Peroxisomal coenzyme A diphosphatase NUDT7 poses a problem of mixed chemistry. At the site considered here, aromatic and aliphatic side chains lie among lysines, other charged residues and exposed backbone, so a binder must cover oily surface while accommodating the polar groups beside it.

Target sequence: MEDYEKDKQFLDMSFKPYLVNEKKTNLVNLKKVNASKAASILILLQYKDGDWHVLLTVRSVHLRRHPGEVAFPGGMVDKEDLNDPVKTALREGIEEIGLEINKIDIIGQLPWVRTRYNIIIHPIIGIIKENLILRLNKDEVSQYFTCPLSIFLKNDIYTTFNFNNFQFHSFQYKEYNIYGITAWILIKIAMIIYNKKPQFNLIKF

The binder is a nanobody, starting from: EVQLVESGGGLVQAGGSLRLSCVASGIDFGGSFLAWYRQPPGNERDWVATIEGDSTRYADSVKGRFTVSRDNAKNTLYLQMNSLEPEDTATYYCWDWYDFIWGQGTLVTVSS

Predicted structure:
């Protein structure tokens, strides 16, 4: 109880300078930013084993797009979300991994990012207050794992590669290759939490 | 290399106005996600306003008084601050989310 309250206070303080809206979340106006669609991702953090950890998923190999890719829980905005990016992130978390929303707290919303496919992503930061018992939707998610957040600032498992004239950050954590927009976001989260520069140069996404 | 340089701060009486500028170099300004933050003395840095494309958003405490805008030809982000209050006293920073960099800041002091 007291350890959780200290952990939550640390995240509240660490993210506060970067949050878009301290008291409410907002969906970006797609026409004003000339984007095709919007999505939310859920960045779930927990302090354990002496370090911050992030929850990640491995997309089902049966999916048409990005099969087997490491990603945050999340997905596209739907009408039922009532233009609330937090509702989108939570709905997708429930659907994909059986998330028990009463076992997390929302810290806030980070600035949205644009993908190379002109999709706007709203990153939602949350903290896990009780160990989660997840139930995977195997049609969408094949695995989940937690990963020490500190590795995203270090160069020992880090590499870059070029594909179709794009350069990507890439991290090989155990059997998981974490790259692209997911890696790019994780680097920024680590920079915020540890207040440190990475041991490598940032790539413009 | 990406750099952000704020200017336009100063001392102003309550009810007054100021216009802050942030000149960016080394970035594609038209594709950037840009924001203004402020840090009141002895306090944490708070979000003020964000612009991406034509989309703007504001913190509740400044809504209706502050306007964020940009001039892509000049690579400059602006913050027009009207009806200033002593609580607006802070160092104001511009910020680029994609390159994750801050400017050096410009001090605004609002006297009673």
């Amino acid at each position: 109880m007291e350890d959780y309250e200290k952990d939550k206070q640390f995240l509240d303080m660490s993210f506060k300078p970067y949050l878009v809206n301290e008291k409410k979340t907002n969906l970006v106006n797609l026409k004003k930013v000339n984007a095709s669609k919007a999505a939310s991702i859920l960045i779930l953090l927990q302090y354990k084993d002496g370090d911050w950890h992030v929850l990640l998923t491995v997309r089902s190999v049966h999916l048409r797009r990005h099969p087997g890719e490491v990603a945050f829980p999340g997905g596209m905005v739907d009408k039922e979300d009532l233009n609330d990016p937090v509702k989108t992130a939570l709905r997708e978390g429930i659907e994909e991994i059986g998330l028990e929303i009463n076992k997390i707290d929302i810290i806030g919303q980070l600035p949205w990012v644009r993908t190379r496919y002109n999709i706007i992503i709203h990153p939602i930061i949350g903290i896990i207050k009780e160990n989660l018992i997840l139930r995977l939707n195997k049609d969408e998610v094949s695995q989940y794992f937690t990963c020490p957040l500190s590795i995203f600032l270090k160069n020992d498992i880090y590499t870059t590669f070029n594909f179709n004239n794009f350069q990507f950050h890439s991290f090989q954590y155990k059997e998981y290759n974490i790259y692209g927009i997911t890696a790019w976001i994780l680097i920024k989260i680590a920079m915020i939490i540890y207040n440190k520069k990475p041991q490598f140069n940032l790539i413009k996404f | 290399e990406v750099q952000l340089v704020e200017s336009g701060g100063g001392l102003v009486q309550a009810g007054g106005s100021l216009r802050l500028s942030c000149v960016a170099s080394g970035i594609d300004f038209g594709g950037s996600f840009l924001a203004w933050y402020r840090q009141p003395p002895g306090n944490e840095r708070d979000w003020v306003a964000t612009i991406e494309g034509d989309s703007t958003r504001y913190a509740d405490s400044v809504k209706g008084r502050f306007t964020v805008s940009r001039d892509n030809a000049k690579n400059t982000l602006y913050l027009q601050m009207n009806s200033l209050e002593p609580e607006d006293t802070a160092t104001y920073y511009c910020w680029d989310w994609y390159d994750f960099i801050w400017g050096q800041g410009t001090l605004v002091t609002v006297s009673s």

All structures and binding outcomes here are computed predictions, with no affinity measurement behind them. Residues are numbered sequentially along each chain, not by an antibody scheme. Each mutant is made from, and compared with, the parent, meaning the best design so far.

Q: What happens with E52L in CDR2 and W95I in CDR3?

A: The mutant is less likely to bind, by the model. In the parent, Glu52 lies against target Trp112 and forms a salt bridge with target Arg114, while Trp95 meets target Tyr18 and Pro111. The mutant cannot be placed reliably, and the lost charge and lost ring cannot be judged separately.

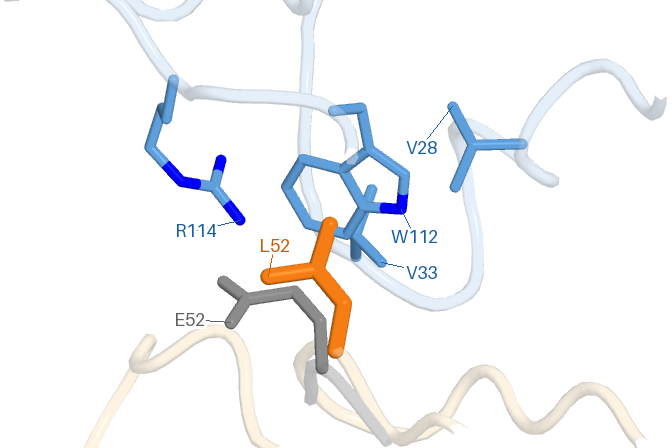
E52L laid onto the parent's pose near target Trp112 and Arg114, with the old side chain gray, the new one orange and target residues blue. These views use one predicted model apiece and draw its polar contacts as dashes; the text counts only contacts that most of the models share.

Q: What does enlarging a CDR3 ring with F100W do?

A: Binding becomes far more likely, by the model, and this mutant becomes the parent. Trp100 keeps phenylalanine's contacts with target Tyr18, Lys188 and Met191, and trades target Ile192 for Leu202. The pose shifts, adding contacts with target Lys16, Val20 and Asn21. The broader ring probably fills this largely nonpolar patch better.

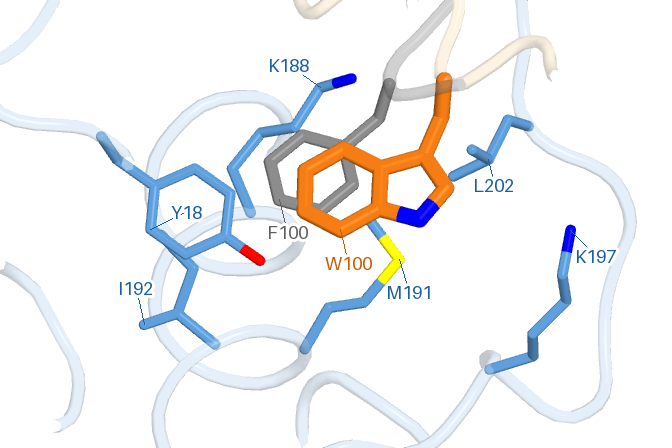
F100W among target Tyr18, Lys188, Met191, Ile192 and Leu202.

Q: How does E52I fare alone?

A: The model finds it far less likely to bind. The parent's Glu52 now touches target Val20 and hydrogen-bonds to target Trp112. The mutant has no dependable pose, but the result suggests that this position needs a polar group.

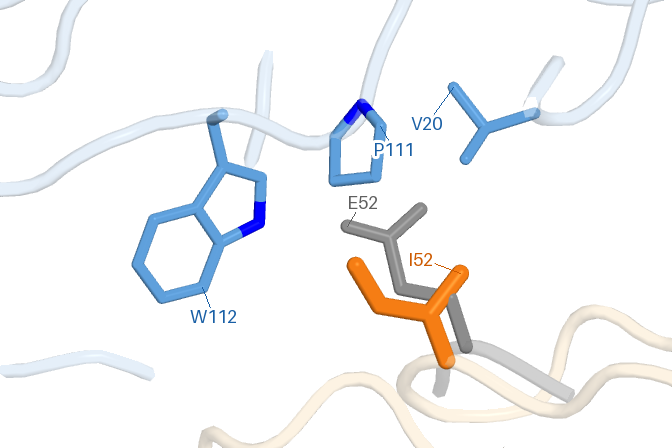
E52I near target Val20, Pro111 and Trp112.

Q: What about D99Y in CDR3?

A: This mutant is far less likely to bind, by the model. Tyrosine rests against target Lys204 as aspartate does, but binder Trp47 and Asp60 lose target Lys16, and binder Tyr98 loses its bond to target Trp112. The bulky ring may disturb how the nanobody sits.

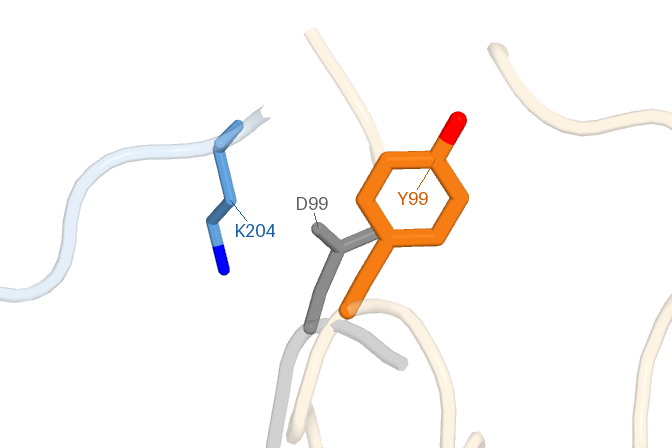
D99Y beside target Lys204.

Q: Suppose CDR3 takes two phenylalanines, W97F and Y98F?

A: By the model, binding is far less likely, and no trustworthy pose emerges. The parent's Trp97 spans target Tyr18, Leu110, Pro111, Lys188 and Ile192, while its Tyr98 hydrogen-bonds to the backbone of target Trp112. Phenylalanine offers less surface than tryptophan and lacks tyrosine's hydroxyl.

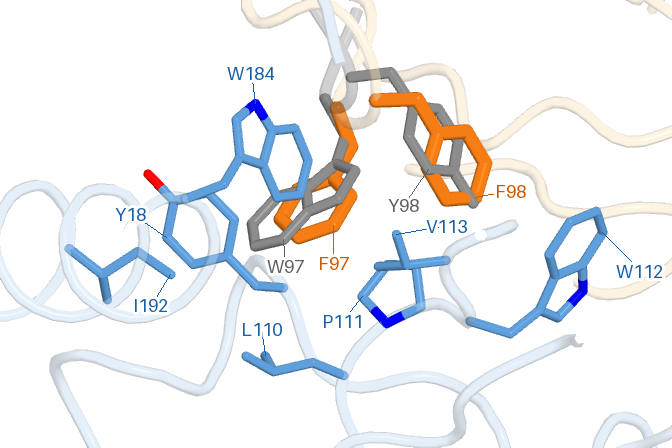
W97F and Y98F near target Tyr18, Pro111, Trp112 and Trp184.

Q: And Y98F by itself?

A: It is about as likely to bind as the parent, by the model, and is not kept. Phe98 gives up the bond to target Trp112 but contacts target Val113, and its backbone bonds to target Trp184 and Lys188. The hydroxyl seems dispensable, which points to W97F as the previous mutant's main problem.

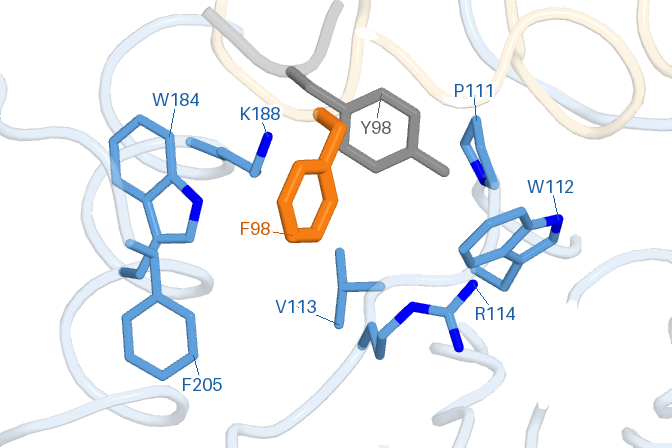
Y98F near target Trp112, Val113, Trp184 and Lys188.

Q: What follows from reversing a CDR2 charge with R57D?

A: The model rates binding less likely. Binder Arg57 bonds to the backbone of target Lys16 and Leu19 and forms a salt bridge with target Glu22, whereas the short aspartate finds no lasting partner. The pose also shifts and binder Asp60 loses its salt bridge to target Lys16, so the cost may extend beyond this position.

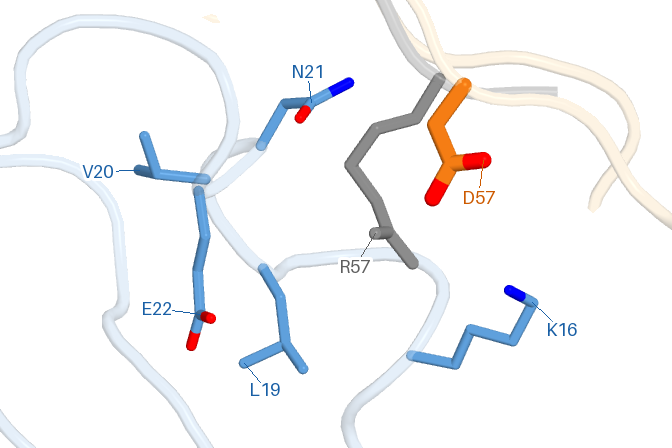
R57D near target Lys16, Leu19, Asn21 and Glu22.

Q: What if W97A and Y98L remove two CDR3 rings?

A: The mutant is less likely to bind, by the model. It adopts a different pose, with Ala97 against target Trp112 and Leu98 grazing target Trp184 and Phe205. Both lose their backbone bonds to target Lys188, suggesting that one or both rings help position the loop.

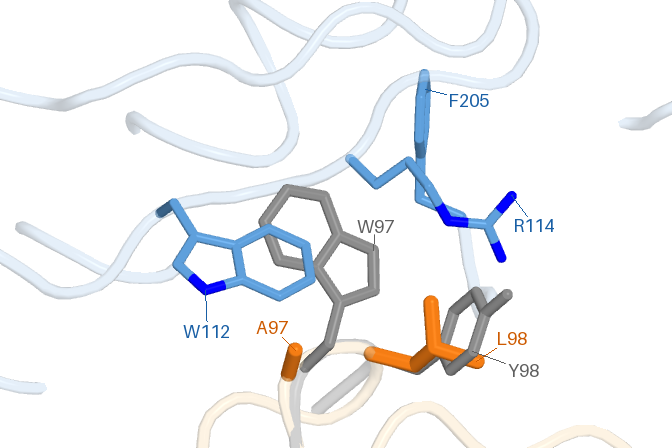
W97A and Y98L, with the old binder laid onto the new pose, near target Trp112, Arg114 and Phe205.

Q: How do G31L in CDR1 and E52Q in CDR2 fare together?

A: They make binding more likely, by the model, and both are carried forward. Where glycine only brushes target Trp112, Leu31 settles against it and target Val33, plausibly burying more nonpolar surface. Gln52 stays polar, though it loses glutamate's hydrogen bond here and makes only light contact. Binder Tyr98 and Asp99 also gain contacts with target Phe205. Neither substitution can take sole credit.

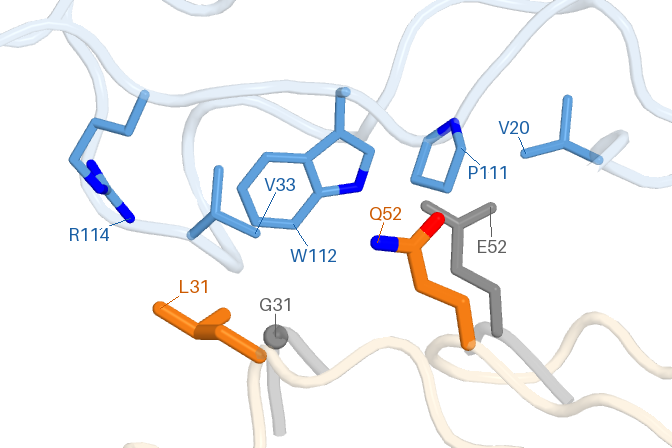
E52Q and G31L near target Val20, Val33, Pro111 and Trp112.

Q: What do two new charges, L31D in CDR1 and S55R in CDR2, bring?

A: The modelled likelihood of binding hardly changes, and the parent stays. Asp31 exchanges leucine's contact with target Val33 for a salt bridge to target Arg114. Arg55 reaches the backbone of target Asn26 and Leu27, whereas serine only skims target Asn21. Hydrogen bonds lost elsewhere may offset these gains.

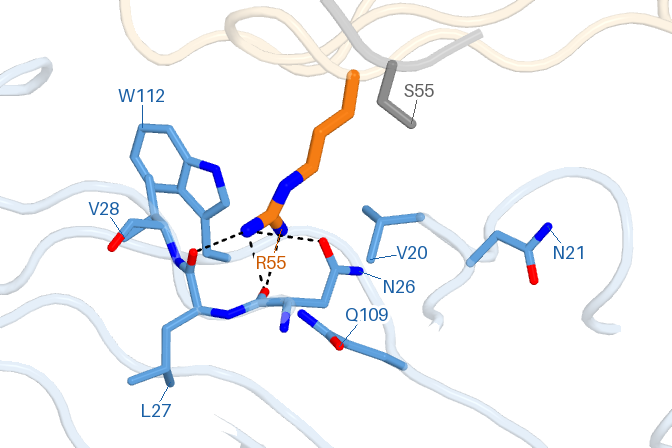
S55R near target Asn21, Asn26 and Leu27.

Q: What is the effect of W95D in CDR3?

A: Binding is far less likely, by the model. Binder Trp95 lies against target Tyr18, which aspartate scarcely reaches. A small charged group is probably a poor substitute for a broad ring beside this aromatic residue.

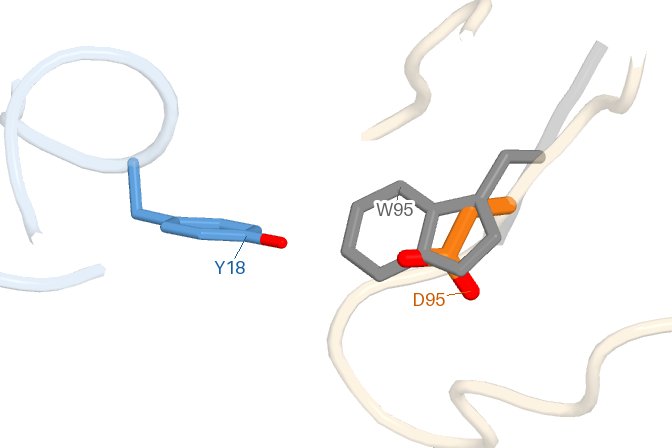
W95D beside target Tyr18.

Q: How does CDR2 respond to D54Y with R57V?

A: The model makes this mutant less likely to bind. Binder Asp54 has no stable contact, and tyrosine merely grazes target Lys32. Val57 loses arginine's backbone bond to target Leu19 and its contact with target Asn21. Either substitution could be responsible.

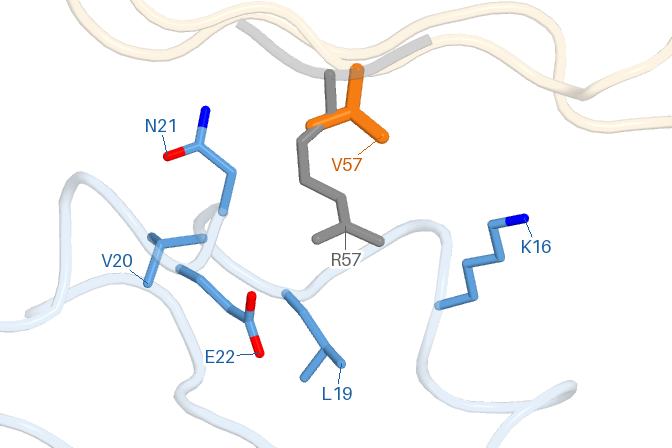
R57V near target Leu19, Asn21 and Glu22.

Q: What about R57S in CDR2 with Y98H in CDR3?

A: This mutant is more likely to bind, by the model, and becomes the parent. Ser57 only skims target Leu19 and Glu22, so arginine's contacts appear replaceable. His98 drops tyrosine's bond to target Trp112 but nestles among target Val113, Trp184 and Phe205. Elsewhere, binder Asp28 gains a salt bridge with target Arg114. The compact ring may fit better, though the gain belongs to the pair.

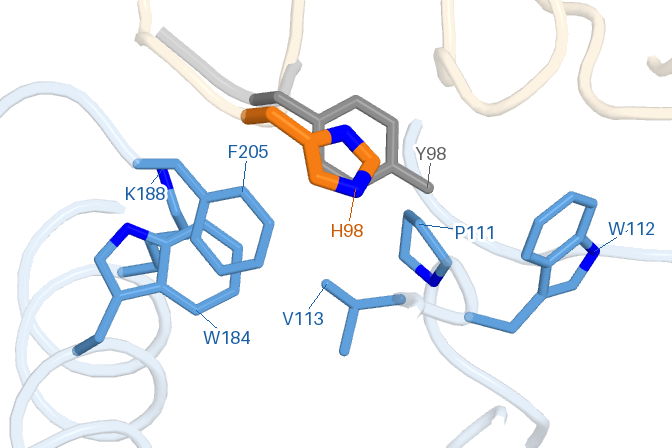
Y98H among target Val113, Trp184, Lys188 and Phe205.

Q: What if D54Y and S55F add two rings to CDR2?

A: By the model, the mutant is far less likely to bind. Tyr54 loses aspartate's faint contact with target Lys32, and Phe55 still touches target Asn21 but lacks serine's hydrogen bond to its backbone. The salt bridge to target Arg114 also disappears. These rings seem to add bulk with little surface to cover.

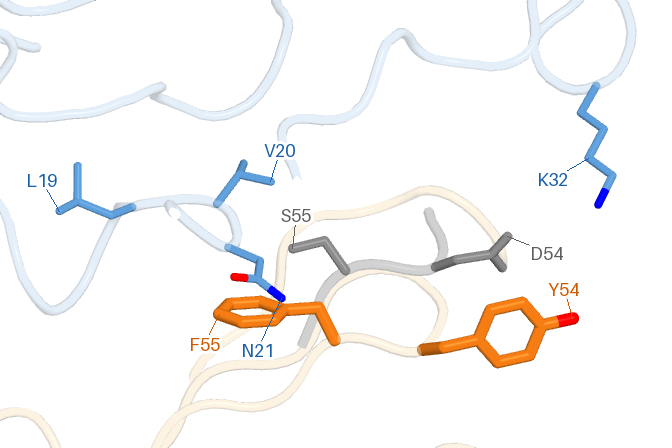
S55F and D54Y near target Asn21 and Lys32.

Q: What comes of S57E in CDR2 with D99N in CDR3?

A: Binding is about equally likely, by the model, so the parent stands. Glu57 gains a hydrogen bond to target Asn21. Asn99 loses aspartate's contact with target Lys204 but keeps the bond to the backbone of target Phe205, suggesting that a small polar side chain matters more than charge here.

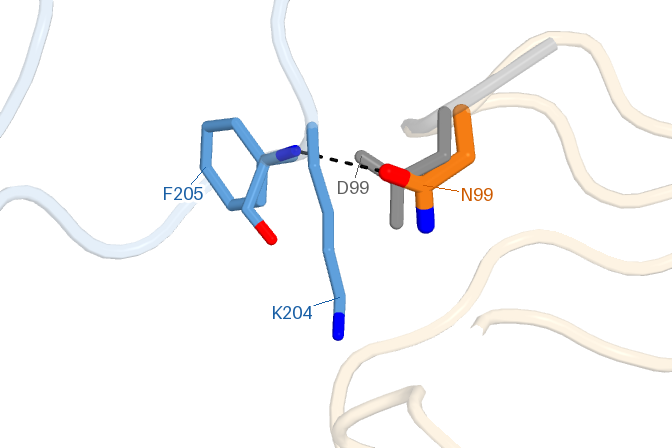
D99N beside target Lys204 and Phe205.

Q: How does D54Y fare when paired with W100Q?

A: The model judges binding far less likely. Tyr54 again finds no steady partner. Gln100 hydrogen-bonds to target Lys188 but gives up tryptophan's contacts with target Met191, Ile192 and Leu202. That lost nonpolar cover is a plausible cause, although D54Y may contribute.

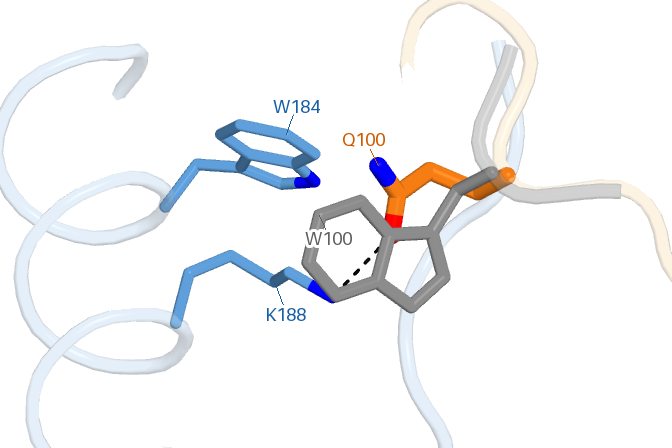
W100Q, with the old binder laid onto the new pose, near target Trp184 and Lys188.

Q: What does the aromatic-to-aliphatic substitution W95L do?

A: It leaves the nanobody far less likely to bind, by the model. Leu95 loses tryptophan's contact with target Tyr18 and holds no other. Taken with W95D, this suggests that the position needs the ring's reach, and that hydrophobicity alone is insufficient.

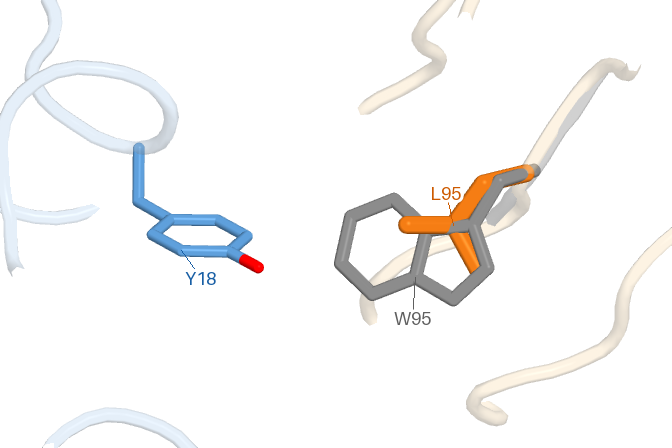
W95L beside target Tyr18.

Q: And two valines, S57V and W100V?

A: Far less likely to bind is the model's verdict, with no reliable pose to inspect. The parent's Ser57 makes little contact, while its Trp100 spans target Lys188, Met191, Ile192 and Leu202. Valine is probably too small for that patch, but the substitutions are not separated.

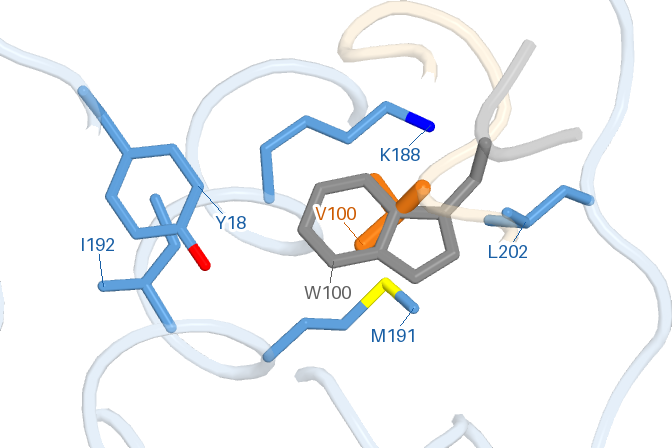
W100V near target Lys188, Met191, Ile192 and Leu202.

The best design carries G31L, E52Q, R57S, Y98H and F100W. By the model, it is far more likely to bind than the starting nanobody, and its interface is predicted with confidence.

Final sequence: EVQLVESGGGLVQAGGSLRLSCVASGIDFGLSFLAWYRQPPGNERDWVATIQGDSTSYADSVKGRFTVSRDNAKNTLYLQMNSLEPEDTATYYCWDWHDWIWGQGTLVTVSS

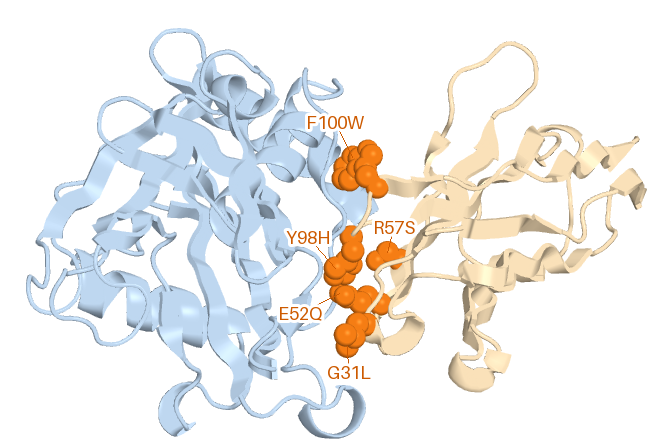
The final complex, with the target pale blue, the binder pale orange and side chains that differ from the start as orange spheres.

The predictions favor an interface carried by an aromatic CDR3. Binder Trp95 meets target Tyr18, binder Trp97 spans target Tyr18, Pro111, Lys188 and Ile192, and binder Trp100 covers the patch around target Met191 and Leu202. Binder position 98 accepts several rings, with histidine in the best design, while 99 suits a small polar residue that can bond to the target backbone.

Around this core, the favored binder has leucine at 31 against target Val33 and Trp112, polar glutamine at 52 beside target Trp112, and serines at 55 and 57, although 31, 55 and 57 tolerate some alternatives in paired substitutions. The predictions argue against shrinking these three tryptophans, placing aliphatic residues at 52, using aspartate or valine at 57, and adding bulky rings at 54, 55 or 99, with the evidence against valine at 57 and rings at 54 and 55 coming only from pairs.